Engineer: The target is a DUF192 domain-containing protein from Marinobacter sp.

Target sequence: MLRRQVAATLLTILVASSAWARDTMQLCVAAAEPQPGVAHTLTVEIARTPEERRRGLMDRESLAAQQGMLFVFANDRPANSGFWMYRTLIPLDIAYLNAAGTIVAIRNMTPCPAGSSNCPTYEPGTKYRYALEVNGGYFAARGIAAGGSVWGSGQAGCASPPDPAAKRLLSEQQAP

Starting minibinder sequence: MTEEELEDELFFELHFFFQGPPDADADDYTEEEKIEMTKKFMSKLSEDVRLKVFKKFYEQNKDAFEKNNFTFEDLLKLFQ

Predicted complex (target, then binder):
Amino acid sequence: MLRRQVAATLLTILVASSAWARDTMQLCVAAAEPQPGVAHTLTVEIARTPEERRRGLMDRESLAAQQGMLFVFANDRPANSGFWMYRTLIPLDIAYLNAAGTIVAIRNMTPCPAGSSNCPTYEPGTKYRYALEVNGGYFAARGIAAGGSVWGSGQAGCASPPDPAAKRLLSEQQAP
Amino acid sequence: MTEEELEDELFFELHFFFQGPPDADADDYTEEEKIEMTKKFMSKLSEDVRLKVFKKFYEQNKDAFEKNNFTFEDLLKLFQ
């Protein structure tokens, strides 16, 4: 009995660990030149599917200081395709990114809990390929504005600057 | 789901249909498909509760609807 219970528990743990191996990645975030700063590490969940993107960070009561969500689109989004904070319980900042991972706009977004009467949309005003959501105040605290860069941390972490010839934040193997 | 949670989901579907939040669903679905998604949430609620949610949504967005000559009856008809 004990050996079978241990084996079943190990199998359950392995299955649960596989289910928890979600699409996450580490990103590097930095201010634009000529204000080179220390690149900051973020661990992001990746929202690739329509359902994941619609859910976003809804109903989250907290987000760790070095965590966020990267929203990934197959095509460029129009300038009027903004995000909203419906059922979002914590203040968030959003960086809108072009395909190369350059920050093209930042918006500060306030919570809009369930039952709220007015949930505004925060539009970037320019086309974008990705959106990065982090805790409210994240970018200002680090001196990061439009023109800043987001790239995937390699095995060397964020010590290596982004390849200036890179045309995409995510490779085709990393994209949806 | 509680009735309040279902009301909030229907309210979300109405915002999704009219305001076009930035999720990829807005570009990946036809208008007909979005209508059918909204109707699925409606079917989980009584008619009285559905009308309550539709009235709340219309009143919260009344300025935009009136600017476009879109009445509450037009809203109801869209999802019949």

Analyst: All structures and outcomes here are computed predictions, untested by experiment.

Engineer: Is binding impaired by the binder replacements E9->D and P22->M?

Analyst: Yes, it's predicted to be impaired. In the first helix, E9 forms salt bridges with target R55 and R87, while P22, in the following loop, rests against target S81, G82 and F83. The variant can't be placed reliably. Aspartate may be too short to reach both arginines, but either replacement could be responsible.

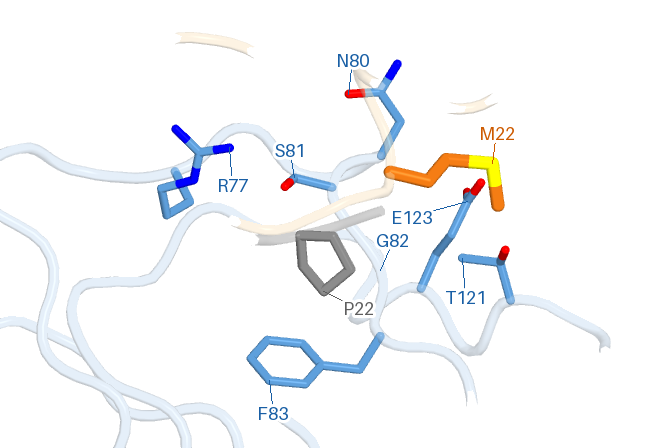
P22->M overlaid on the earlier pose near target S81, G82 and F83, with the old side chain gray, the new one orange and target residues blue. Dashes in these pictures mark polar contacts in a single prediction; the text goes by what most predictions agree on, which may be fewer bonds.

Engineer: Does F12->N with F16->Y improve binding, or is it a liability?

Analyst: It's a predicted liability. Binder F12 nestles among target R54, M58, W84 and Y86, whereas F16 has no consistent partner. No dependable binding position emerges, plausibly because a small, polar asparagine can't cover that largely hydrophobic patch, though F16->Y may contribute.

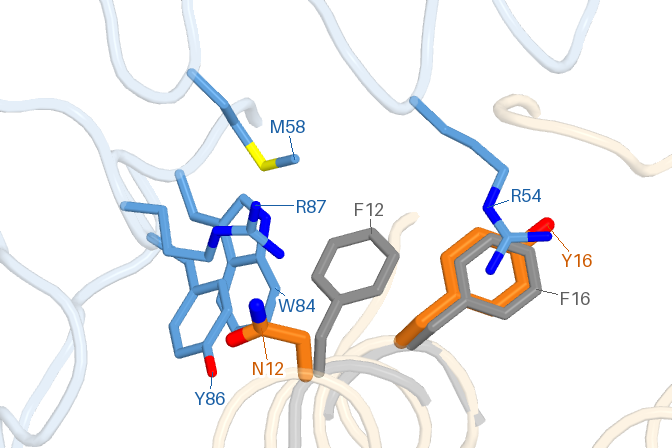
F12->N and F16->Y overlaid on the earlier pose near target R54, M58, W84 and Y86.

Engineer: Say whether F12->R with K56->A hurts or helps.

Analyst: It hurts predicted binding and leaves the binder's placement uncertain. K56, in the third helix, only grazes target G115, so losing F12 is the likelier cause. Arginine is large, but lacks an aromatic ring and adds positive charge near several target arginines.

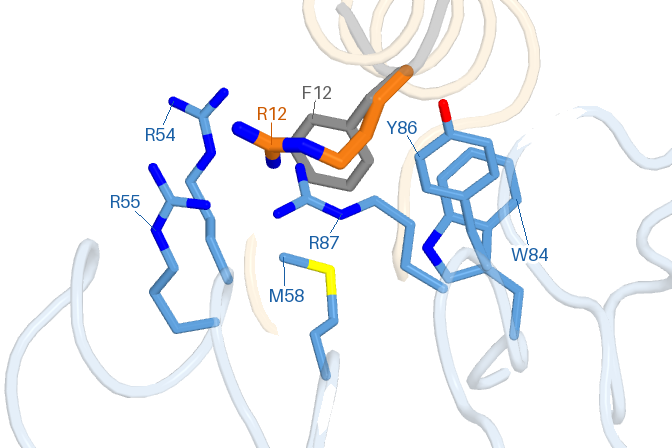
F12->R overlaid on the earlier pose near target R54, R55, M58 and Y86.

Engineer: Is binding impaired by D8->E with E9->V?

Analyst: Yes, it's expected to weaken, and no clear pose emerges. Binder D8 only brushes target Y86, while valine can't reproduce E9's salt bridges to target R55 and R87. That points toward position 9 without isolating it.

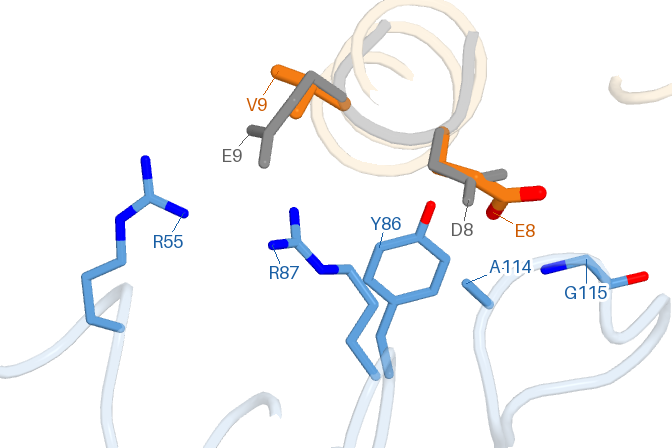
D8->E and E9->V overlaid on the earlier pose near target R55, Y86 and R87.

Engineer: Does K56->Y alone improve binding, or is it a liability?

Analyst: It's a predicted liability, so the starting sequence remains the best design so far. With tyrosine there, the binder has no reliable placement. The lysine's faint contact with target G115 doesn't explain why.

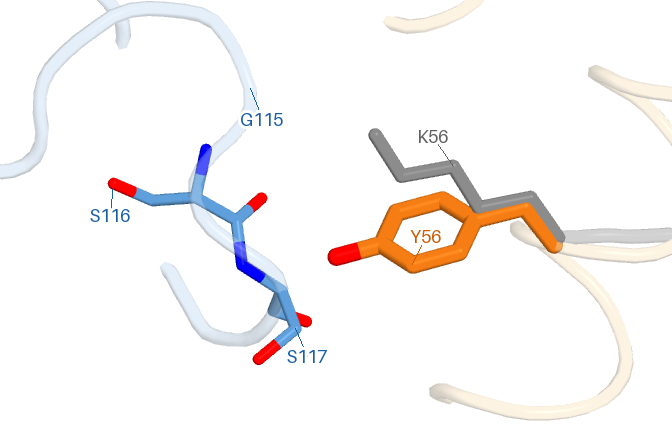
K56->Y overlaid on the earlier pose near target G115, S116 and S117.

Engineer: Does F11->E hurt or help?

Analyst: It helps predicted binding greatly, making this the best design so far. F11, in the first helix, only skims target Y86. The glutamate lightly touches target Y86 and G115, and binder Q19 gains a hydrogen bond to the backbone of target S117. Trading an underused hydrophobic ring for an acid may suit this arginine-rich site, although E11 forms no salt bridge itself.

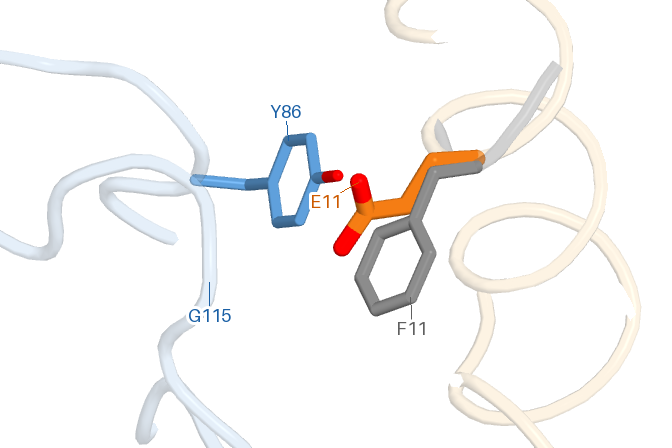
F11->E near target Y86 and G115, with the old binder overlaid on the new pose.

Engineer: With E11 carried forward, is binding impaired by D28->L?

Analyst: Yes, modelled binding is impaired. In the binder's loop, D28 lies against target P50 and pairs with target R53. Leucine holds neither contact, and binder Y29 loses its hydrogen bond to the backbone of target E51. The charge pair probably helps position this stretch.

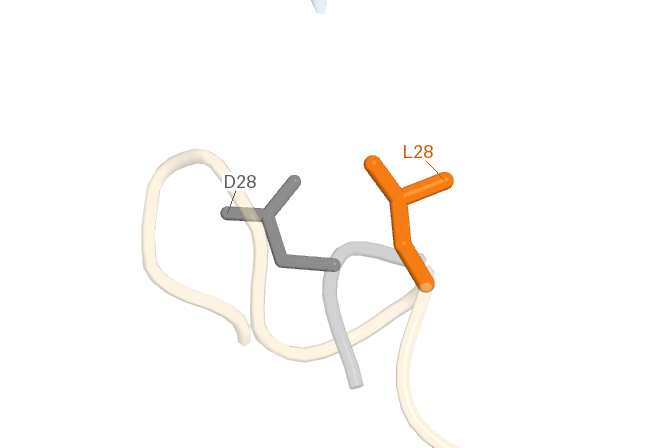
D28->L, with the old binder overlaid on the new pose.

Engineer: Is E13->I with Y29->H an improvement or a liability?

Analyst: A large predicted liability. E13, in the first helix, forms a salt bridge with target R54. Y29, in the loop, leans on target P50 and R54 and bonds to the E51 backbone. The variant has no trustworthy pose. Isoleucine removes the charge and histidine lacks tyrosine's reach and hydroxyl, so either could matter.

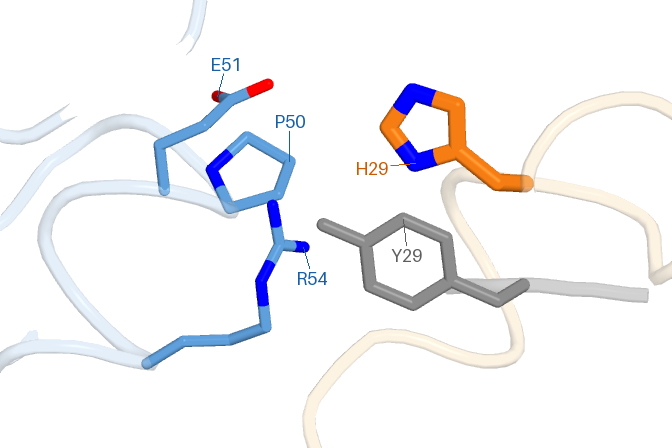
Y29->H near target P50, E51 and R54.

Engineer: Say whether D23->N with A24->E hurts or helps.

Analyst: It helps predicted binding, and both replacements join the best design so far. Beforehand, both loop residues make backbone hydrogen bonds with target R77 and S81. D23 also bonds to target N80, and A24 meets target F83. Afterward, N23 merely grazes R77 and E24 has no lasting contact, so the contacts don't explain the gain.

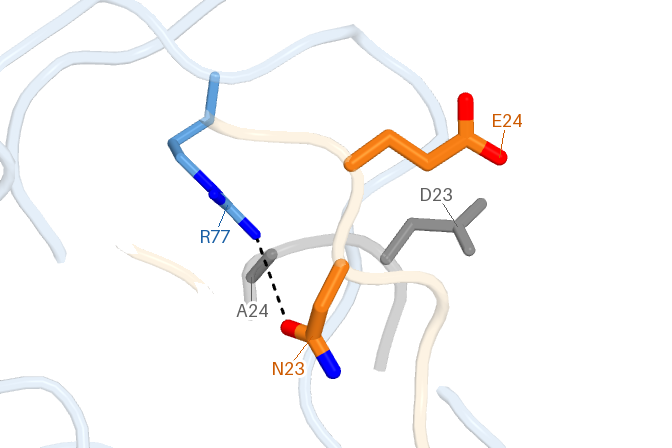
D23->N and A24->E near target R77, with the old binder overlaid on the new pose.

Engineer: Is binding impaired by M37->F with T71->S?

Analyst: Yes, it's computed to be weaker. Position 37, in the second helix, touches target R54 as either methionine or phenylalanine. Position 71, in a later loop, has no steady target partner either way. The contacts reveal no cause.

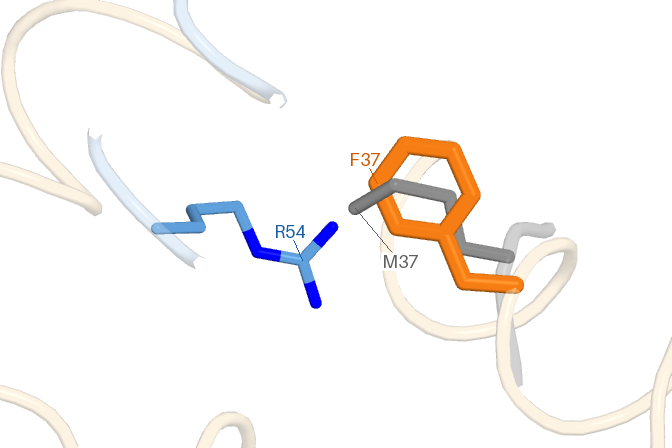
M37->F beside target R54.

Engineer: Does E9->W improve binding, or is it a liability?

Analyst: It's a severe predicted liability, with no reliable placement. Bulky, neutral tryptophan can't form salt bridges with target R55 and R87. Together with the aspartate and valine variants, this suggests that position 9 needs both glutamate's charge and its length.

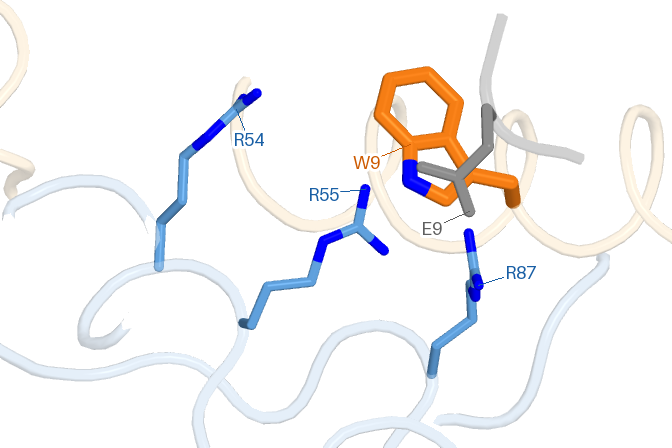
E9->W overlaid on the earlier pose near target R54, R55 and R87.

Engineer: Does H15->I with D25->Q hurt or help?

Analyst: It hurts predicted binding badly. H15, in the first helix, sits against target Y86, and isoleucine touches both Y86 and W84. In the loop, position 25 trades a salt bridge with target R77 for contact with target P78. Binder D8 also loses its backbone hydrogen bond with target R87. Branched isoleucine may alter how the helix sits, but the two effects aren't separated.

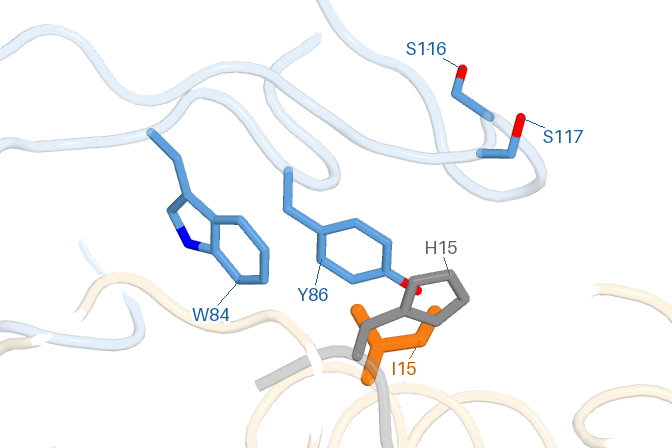
H15->I near target W84, Y86, S116 and S117.

Engineer: Is binding impaired by D25->Q paired with P22->G?

Analyst: Not at all; it's predicted to be enhanced, and this becomes the best design so far. By now binder P22 only brushes target R77, N80 and S81, while D25 pairs with R77. Neither new residue keeps a steady contact. However, binder N23 gains a hydrogen bond to target N80, and binder A26 gains a backbone hydrogen bond with target R77 and contact with P78.

Flexible glycine may let the loop settle differently. The result also casts suspicion on H15->I in the previous variant, though Q25 could behave differently with glycine nearby.

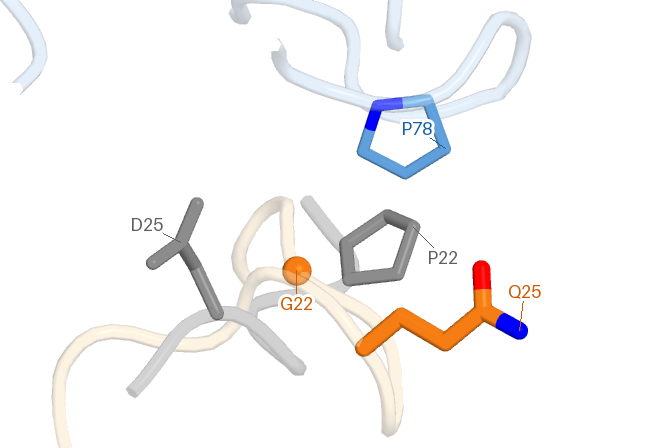
P22->G and D25->Q with target P78, the old binder overlaid on the new pose.

Engineer: Does G20->A improve binding, or is it a liability?

Analyst: Neither; it's predicted to be about neutral, and G20 stays. That loop glycine skims target W84, whereas alanine has no regular partner. The pose shifts, bringing binder F12 and H15 against W84 but binder E9 near the like-charged target D59. Binder Q19, P21 and N23 lose their respective contacts with target S117, W84 and N80. The gains and losses may cancel.

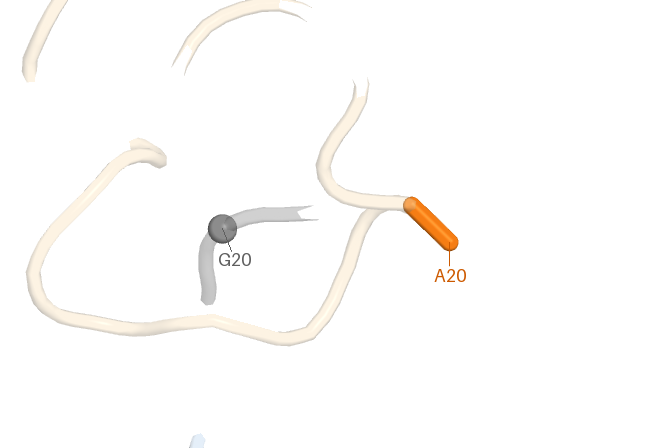
G20->A, with the old binder overlaid on the new pose.

Engineer: Say whether N23->T hurts or helps.

Analyst: It hurts modelled binding. Threonine gives up the hydrogen bond to target N80 and lies against target W84 and T121. Binder E24 gains contact with target F73, a salt bridge with R77 and a backbone bond with G82. But binder P21 leaves target W84, and binder A26 leaves target R77 and P78. The new loop contacts apparently don't repay those losses.

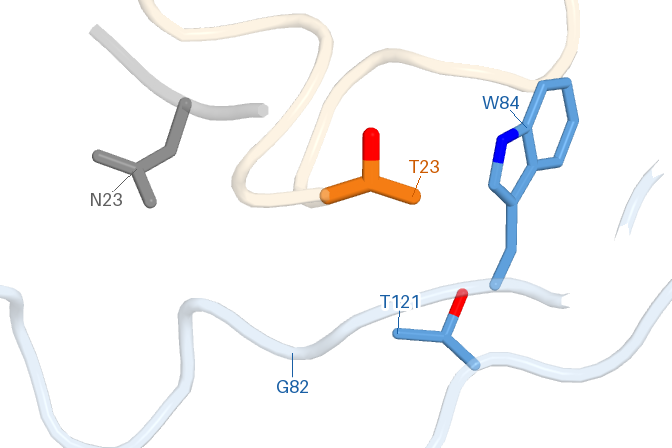
N23->T near target G82, W84 and T121, with the old binder overlaid on the new pose.

Engineer: Which design is best overall?

Analyst: The one carrying F11->E, P22->G, D23->N, A24->E and D25->Q. Its predicted binding is far better than the start's, and its interface is confidently modelled.

Final sequence: MTEEELEDELEFELHFFFQGPGNEQADDYTEEEKIEMTKKFMSKLSEDVRLKVFKKFYEQNKDAFEKNNFTFEDLLKLFQ

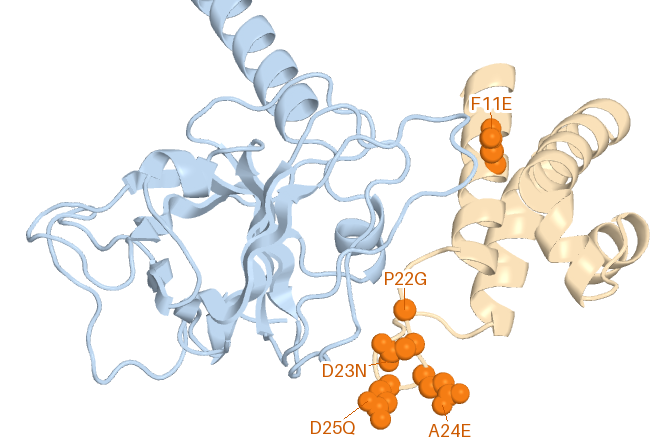
The final complex, with the target pale blue, the binder pale orange and side chains that differ from the start as orange spheres.

Engineer: What does this target want from a binder?

Analyst: The predictions favor acids facing its arginines, alongside aromatic packing. On the binder's first helix, that means glutamate at 9 for target R55 and R87, glutamate at 13 for R54, phenylalanine at 12 against R54, M58 and Y86, and histidine at 15 against Y86. At the edge, position 11 does much better as glutamate than as phenylalanine, with binder Q19 bonding to target S117.

In the binder's loop, they favor P21 against target W84, asparagine at 23 for N80, A26 against R77 and P78, aspartate at 28 for R53 and R77, and tyrosine at 29 against P50, E51 and R54. Binder G22 with Q25, and N23 with E24, are favored as pairs.

They argue against shortening or neutralizing binder E9, putting polar residues at 12, replacing the acids at 13 or 28 with hydrophobic side chains, and introducing threonine at 23 or tyrosine at 56. The advice for 12, 13, 15 and 29, and on E9's length, is less certain because it rests on paired replacements.